The target is a phage gp6-like head-tail connector protein from Bacillota: MTVTDQVIAQAQQLAGDDQESELLNLLCRAAVSTLTAQLREDFTPESCREDFVTAASLYALSQWQRGRQSGLLREFKAGDLTLKSADGGSVSPEILREQAQELLRPYCKGAFSFRGV

The starting design is a 94-residue minibinder: GRFRFEGPPEEMFNVPIPPEDDAELQEFEYIFTYPPDYDRSVGYRNVMRFRRFMKRVLRENGYELVRLIVEVGVDEDGNIVVTYTVLARRRRPQ

Structure prediction before any mutation:
């Protein structure tokens, strides 16, 4: 299973809605491309697969949530990680994106940030 | 049983390890509280560092991480409460 296929599989499990599966697939592919470009030369998505897949899933889901018109979700799962809000609040797209960035920081170029945001 | 630890956030990377247990699946709960003047997002600040730390510590003690559940909320006094629930499985010998 490729890294991209693994990212898509994880993200689709969390979305649970077949209607928008094509859009989420595109967001996953974009997330993989964006994060791959940030890796230092001595890393590939495969060499840090577990962390990369989790980060790309979180990033794709952050964009997915932002693109929907519905409210924020209380819970997000990606790989071995579950993020929740206990007090009626939500896990915002910004938090998901931030977690993706922090997860990959050890493998990325110096002043890592997501381009275009 | 279930293992539970409460402590200050500065002890997050120096938490106690549960006693040995024959159960295949273990649940460890770690709870940290920040004062009300912090923003709720502080609860997520150390998630990836804690995940990395816990994966290392679990492996050193013969376990593997199955799931890390991070729950952030606010208590009655306005304190930000971060709960890490660690689900770990005993590693099989090679």
């Amino acid at each position: 299973m490729t890294v991209t296929d693994q990212v898509i599989a994880q993200a689709q499990q969390l979305a649970g809605d077949d209607q928008e599966s094509e859009l989420l697939n595109l967001l996953c592919r974009a997330a993989v491309s964006t994060l791959t470009a940030q890796l230092r030369e001595d890393f590939t998505p495969e060499s840090c697969r577990e962390d990369f897949v989790t980060a790309a899933s979180l990033y794709a889901l952050s964009q997915w949530q932002r693109g929907r018109q519905s409210g924020l979700l209380r819970e997000f799962k990606a790989g071995d990680l579950t993020l929740k809000s206990a007090d009626g609040g939500s896990v915002s797209p910004e938090i998901l994106r931030e977690q993706a960035q922090e997860l990959l920081r050890p493998y990325c170029k110096g002043a890592f940030s997501f381009r275009g945001v | 049983g279930r293992f539970r630890f409460e402590g200050p956030p500065e002890e997050m990377f120096n938490v106690p390890i549960p006693p040995e247990d024959d159960a295949e699946l273990q649940e460890f709960e770690y709870i940290f509280t920040y004062p009300p003047d912090y923003d709720r997002s502080v609860g997520y600040r150390n998630v990836m560092r804690f995940r990395r730390f816990m994966k290392r510590v679990l492996r050193e003690n013969g376990y593997e991480l199955v799931r890390l559940i991070v729950e952030v909320g606010v208590d009655e006094d306005g304190n930000i409460v971060v709960t890490y629930t660690v689900l770990a499985r005993r590693r099989r010998p090679q």

The site combines a target strand, around L81 to S85, with neighboring loops and helices. The binder's third strand pairs with that strand through backbone hydrogen bonds. Its first helix lies against target I95, Q99, E102 and L103 and reaches the acidic E50, D51 and D80. All structures and outcomes here are computed, with no experimental confirmation. Each trial makes swaps in the parent sequence, meaning the best binder so far.

Do F28L and Y44L make this a weaker binder in the prediction? Not weaker; far stronger, in fact. On the binder's first helix, Y44 touches target L83 and I95 and hydrogen-bonds with K84 and Q99, whereas leucine rests against target V91. Binder position 28, in the second strand, makes no lasting contact either way. The nonpolar contact with V91 may help, but neither swap can be credited alone. Both carry forward.

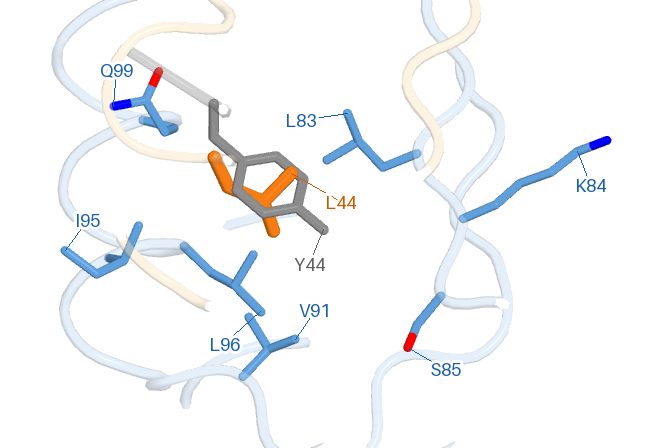
Y44L near target L83, V91 and I95, with the old side chain gray, the new one orange and target residues blue. The close-ups each come from a single predicted structure, whose polar contacts are dashed; the text follows the consensus of the predictions, so the two can differ.

Which label fits the predicted effect of D39P with L44F: beneficial, detrimental or neutral? Detrimental. Binder F44 leaves target V91 for L83, I95 and Q99, much like the original tyrosine. Binder loop position 39 stays off the target, though proline could restrict the loop's shape. The parent sequence stands.

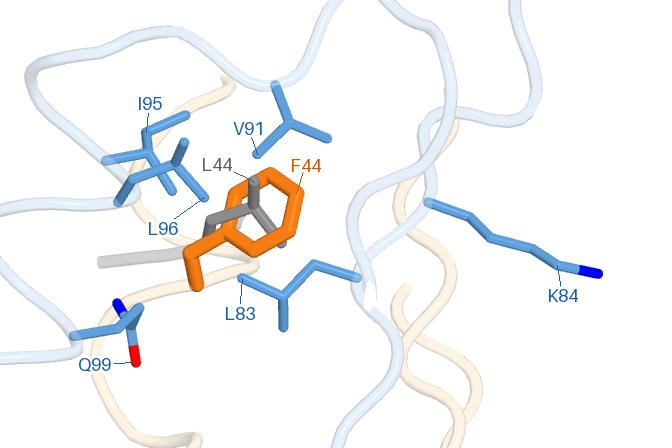
L44F among target L83, V91, I95 and Q99.

Suppose R40K and S41D are introduced: what happens to predicted binding? It decreases sharply, and both are discarded. In the parent sequence, loop residue R40 forms a salt bridge with target D87 and hydrogen bonds with S85, G89 and S90, while binder S41 only grazes the target. Lysine keeps the charge but has fewer hydrogen-bonding groups. That explanation is tentative, since the variant cannot be placed reliably on the target.

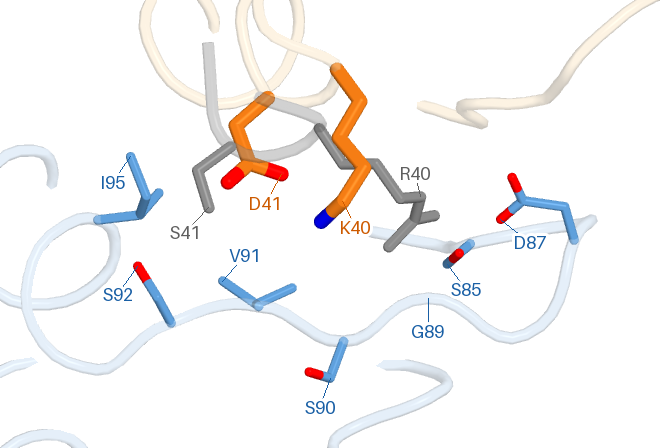
R40K and S41D beside target S85, D87, S90 and I95.

For modelled binding, is L44W an upgrade or a downgrade? A large upgrade. Tryptophan keeps leucine's contact with target V91 and adds L83, K84 and I95, plus a hydrogen bond from its backbone to Q99. Its broad ring system plausibly spans the gap between the target's strand and helix. This lone swap earns the credit and joins the parent sequence.

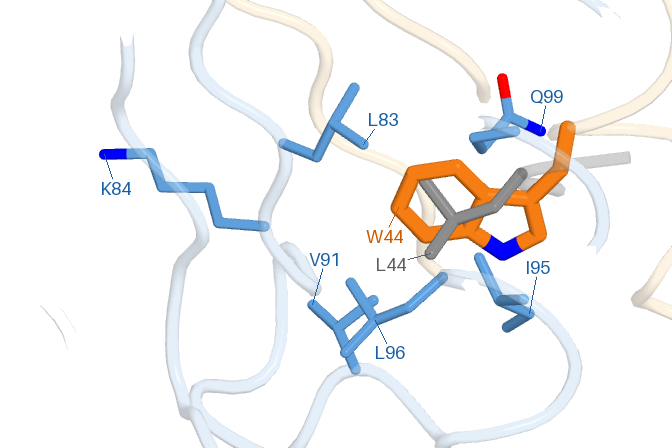
L44W with target L83, K84, V91 and I95.

Do W44I and M48Y give better predicted affinity than the parent sequence has? No, far poorer affinity, so neither stays. Binder W44 covers target L83, K84, V91 and I95, and M48, a helical turn away, meets target L81, Q99, E102 and L103. The variant has no dependable placement. Lost coverage at 44, crowding at 48 or both could be responsible.

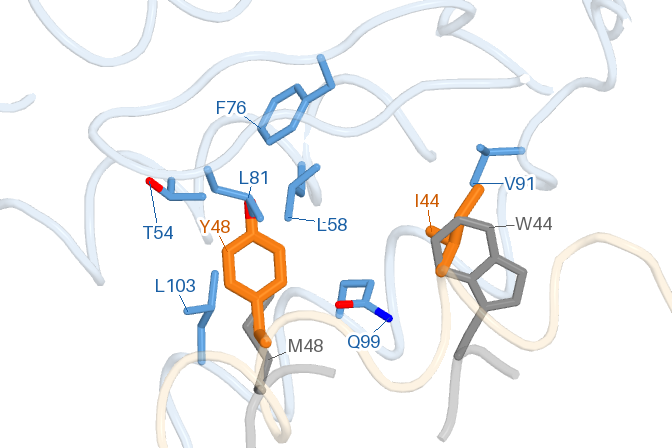
M48Y and W44I near target L81, V91, Q99 and L103.

True or false: S41D with M48A is expected to outperform the parent sequence in binding. True, and both are kept. Binder A48 gives up target L81 but still touches E102 and L103. Binder D41 and R45 now meet target I95, which W44 releases, and binder V47 takes over target L81. A smaller side chain at 48 may let the helix settle differently, although D41 may contribute too.

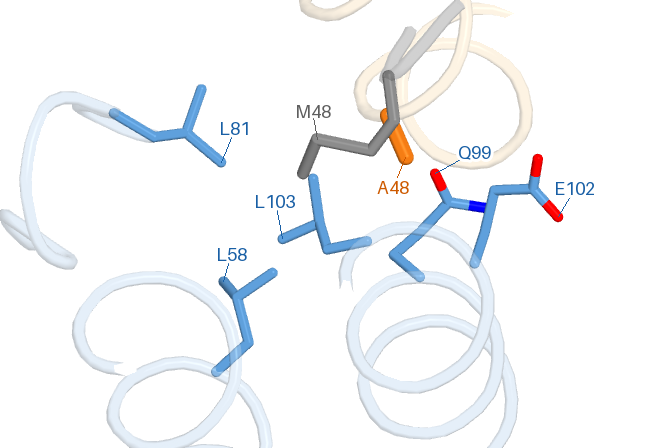
M48A facing target L81, Q99, E102 and L103.

Would R52V and K55R make for a weaker binder, as modelled? Yes, a weaker binder, and the parent sequence stays. On the binder's helix, R52 holds target E102 by a salt bridge and a hydrogen bond to its backbone, and the short, uncharged valine makes neither. Binder R55 preserves lysine's salt bridges with target E50 and D51, so position 52 is the likelier cause.

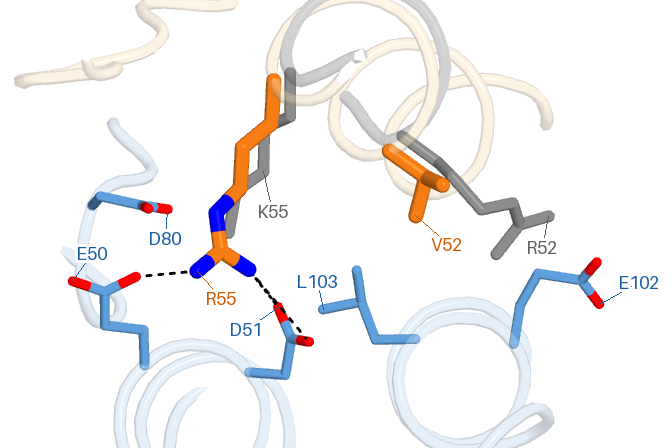
K55R and R52V with target E50, D51 and E102.

Is D37E with A48M predicted to be beneficial, detrimental or neutral? Strongly detrimental, so both are dropped. Binder loop position 37 has no stable contact before or after. Methionine regains target L81, but binder K55 loses its salt bridges with target E50 and D51, and binder R51 leaves target L103. The longer side chain may shift the helix, which would fit a preference for a small residue at 48.

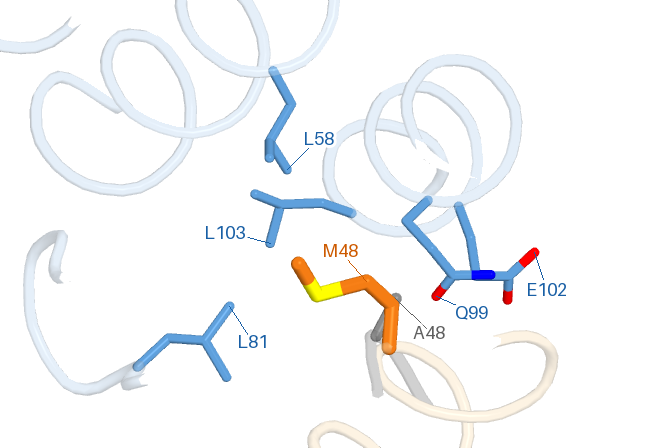
A48M beside target L81, Q99, E102 and L103.

If R40I and R51K go in, what happens to computed binding? It decreases, and neither is retained. Isoleucine cannot replace binder R40's salt bridge with target D87. On the binder's helix, K51 still pairs with target D51 and D80 but lacks arginine's contact with L103, and binder K55 loses target E50. Either swap could account for the decline.

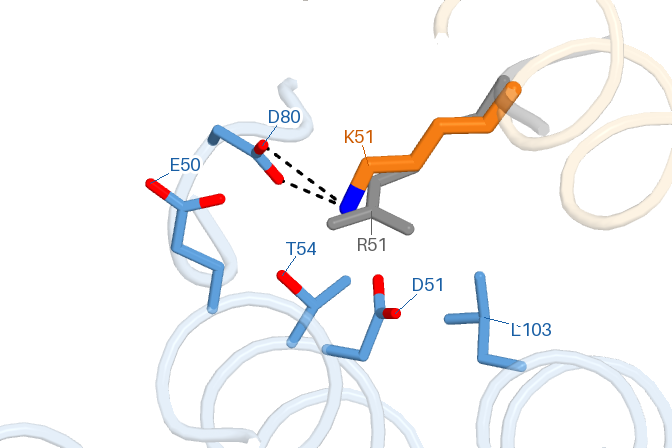
R51K among target D51, D80 and L103.

Is W44L with I80V an upgrade or a downgrade for predicted binding? Neither; it is roughly a sideways move, leaving the parent sequence in place. Leucine keeps target V91 but loses L83 and K84, while binder position 80, in the fourth strand, remains out of contact. Binder R40 gains contacts with target S85, G89 and S90, which may compensate. Tryptophan's earlier advantage thus seems to depend on the surrounding sequence.

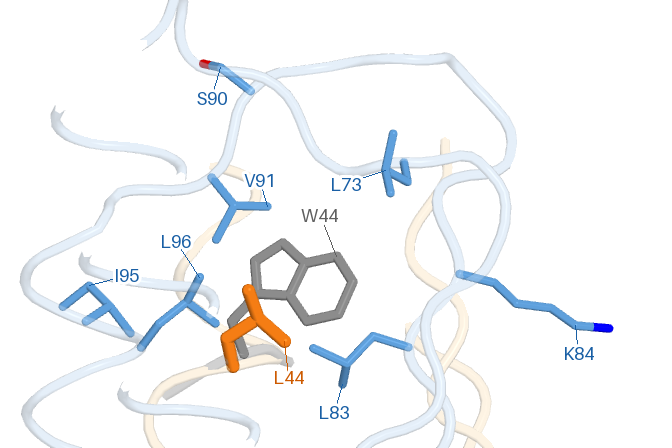
W44L near target L83, K84 and V91.

Do D41A and I69S improve on the expected affinity of the parent sequence? No, it is much poorer, and both are rejected. Binder I69, on the pairing strand, lies against target T82 and K84, whereas serine only brushes T82. Binder positions 41 and 45 also lose target I95. Isoleucine's branched side chain suits a strand and offers more packing surface, but either loss could matter.

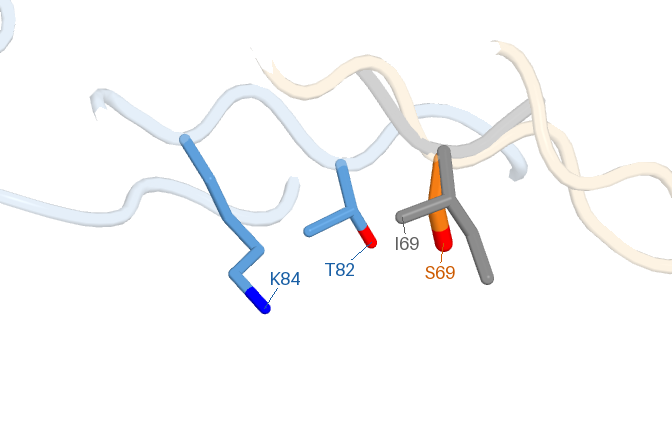
I69S opposite target T82 and K84.

True or false: P8D with L65S would beat the parent sequence in modelled binding. True, and both carry forward. Binder loop position 8 has no persistent contact, and position 65, in the third strand, merely trades a faint touch on target D80 for one on E50. Elsewhere, binder R52 gains target P106, binder K55 switches from target D51 to D80, and binder E64 approaches the like-charged target E50. These contacts do not clearly explain the gain.

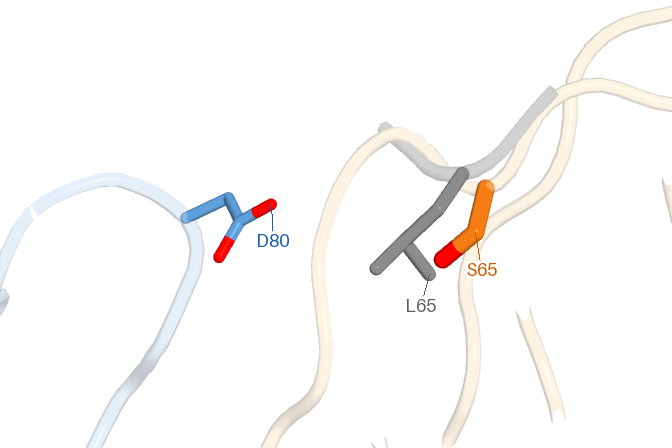
L65S near target D80.

Might E20D and R40E weaken predicted binding? Yes, they weaken it, and the parent sequence is unchanged. Neither binder loop position holds a steady contact before or after, although binder R49 loses its packing against target E102, and binder R52 its salt bridge there. Repulsion between the new glutamate and target D87 is conceivable, but the contacts do not establish it.

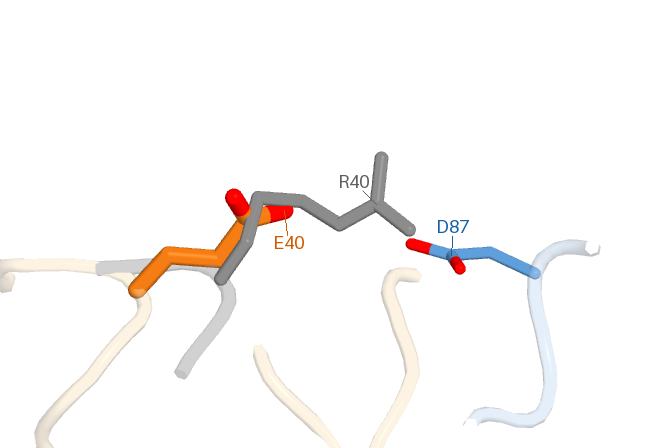
R40E with target D87.

Beneficial, detrimental or neutral: what is the prediction for R52N with I69Q? Detrimental by a wide margin, so neither is adopted. Binder R52 bonds with target E102 and rests on P106, while the shorter, neutral asparagine hardly reaches them. Binder Q69 keeps target T82 but loses K84. Both positions have figured in earlier losses, suggesting that they matter, though neither is tested alone.

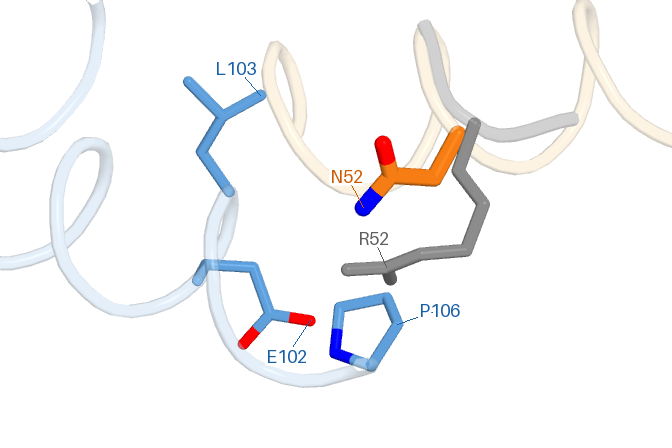
R52N beside target E102, L103 and P106.

What happens to expected binding when L68R and V72P are introduced? It falls steeply, and both are set aside. In the parent sequence, L68 pairs its backbone with target D80 and T82 and touches L81, while binder V72 pairs with target K84 and A86. The variant yields no trustworthy arrangement. Proline lacks the backbone hydrogen used in strand pairing, and arginine would bring charge to a nonpolar contact, so either could be disruptive.

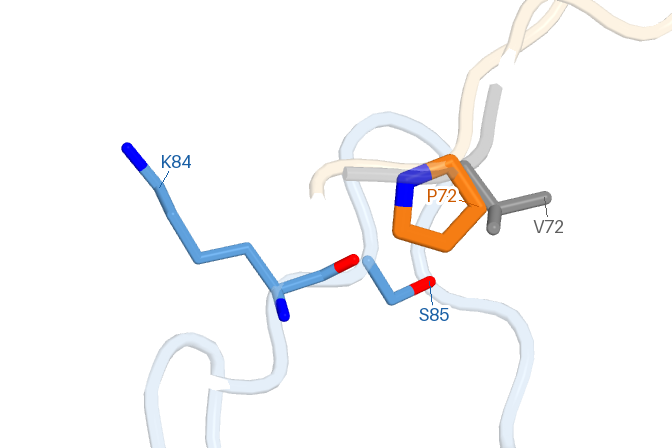
V72P laid onto the earlier design's pose, beside target K84 and S85.

For computed binding, is A48N with R67T an upgrade or a downgrade? A large downgrade, and the parent sequence remains. Binder A48 sits against target Q99, E102 and L103, and binder R67, on the pairing strand, hydrogen-bonds with target G79, L81 and T82. Asparagine may crowd the first site and threonine may fall short at the second, but the variant's position is too uncertain to tell.

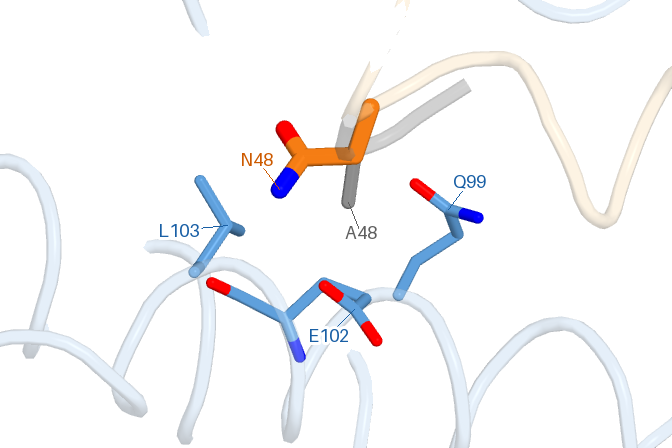
A48N facing target Q99, E102 and L103.

The best design overall carries P8D, F28L, S41D, Y44W, M48A and L65S, and is predicted to bind far better than the start, with a confidently modelled interface: GRFRFEGDPEEMFNVPIPPEDDAELQELEYIFTYPPDYDRDVGWRNVARFRRFMKRVLRENGYESVRLIVEVGVDEDGNIVVTYTVLARRRRPQ

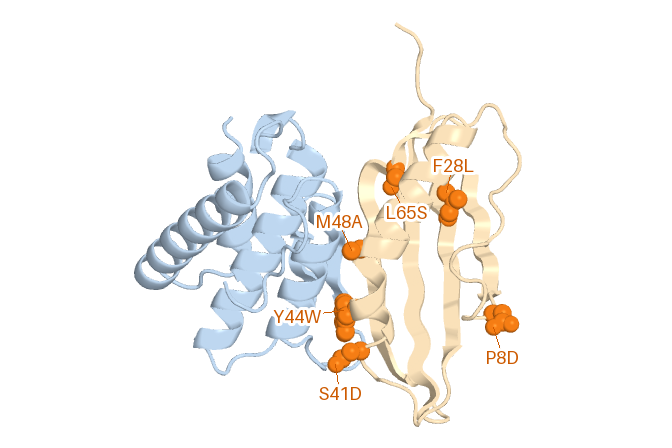
The whole final complex, with the target pale blue, the binder pale orange and side chains that differ from the start as orange spheres.

The predictions favor a binder strand whose L68, V70 and V72 pair with the target backbone from D80 to A86, supported by a long hydrogen-bonding R67 and a branched, nonpolar I69. On the binder's helix, they favor a hydrophobic residue at 44 that reaches target V91: tryptophan wins in one setting, while a leucine variant ties in another. They also favor small alanine at binder position 48, accompanied by D41, and long, positive side chains at 51, 52 and 55 facing target E50, D51, D80 and E102.

The same predictions argue against proline in the binder's pairing strand, larger residues at 48, polar replacements at 69 and short, neutral ones at 52. Every variant replacing binder R40 also fares worse, even though it has no steady contact in the final design. These cautions all come from paired swaps, so the part played by each position remains an inference.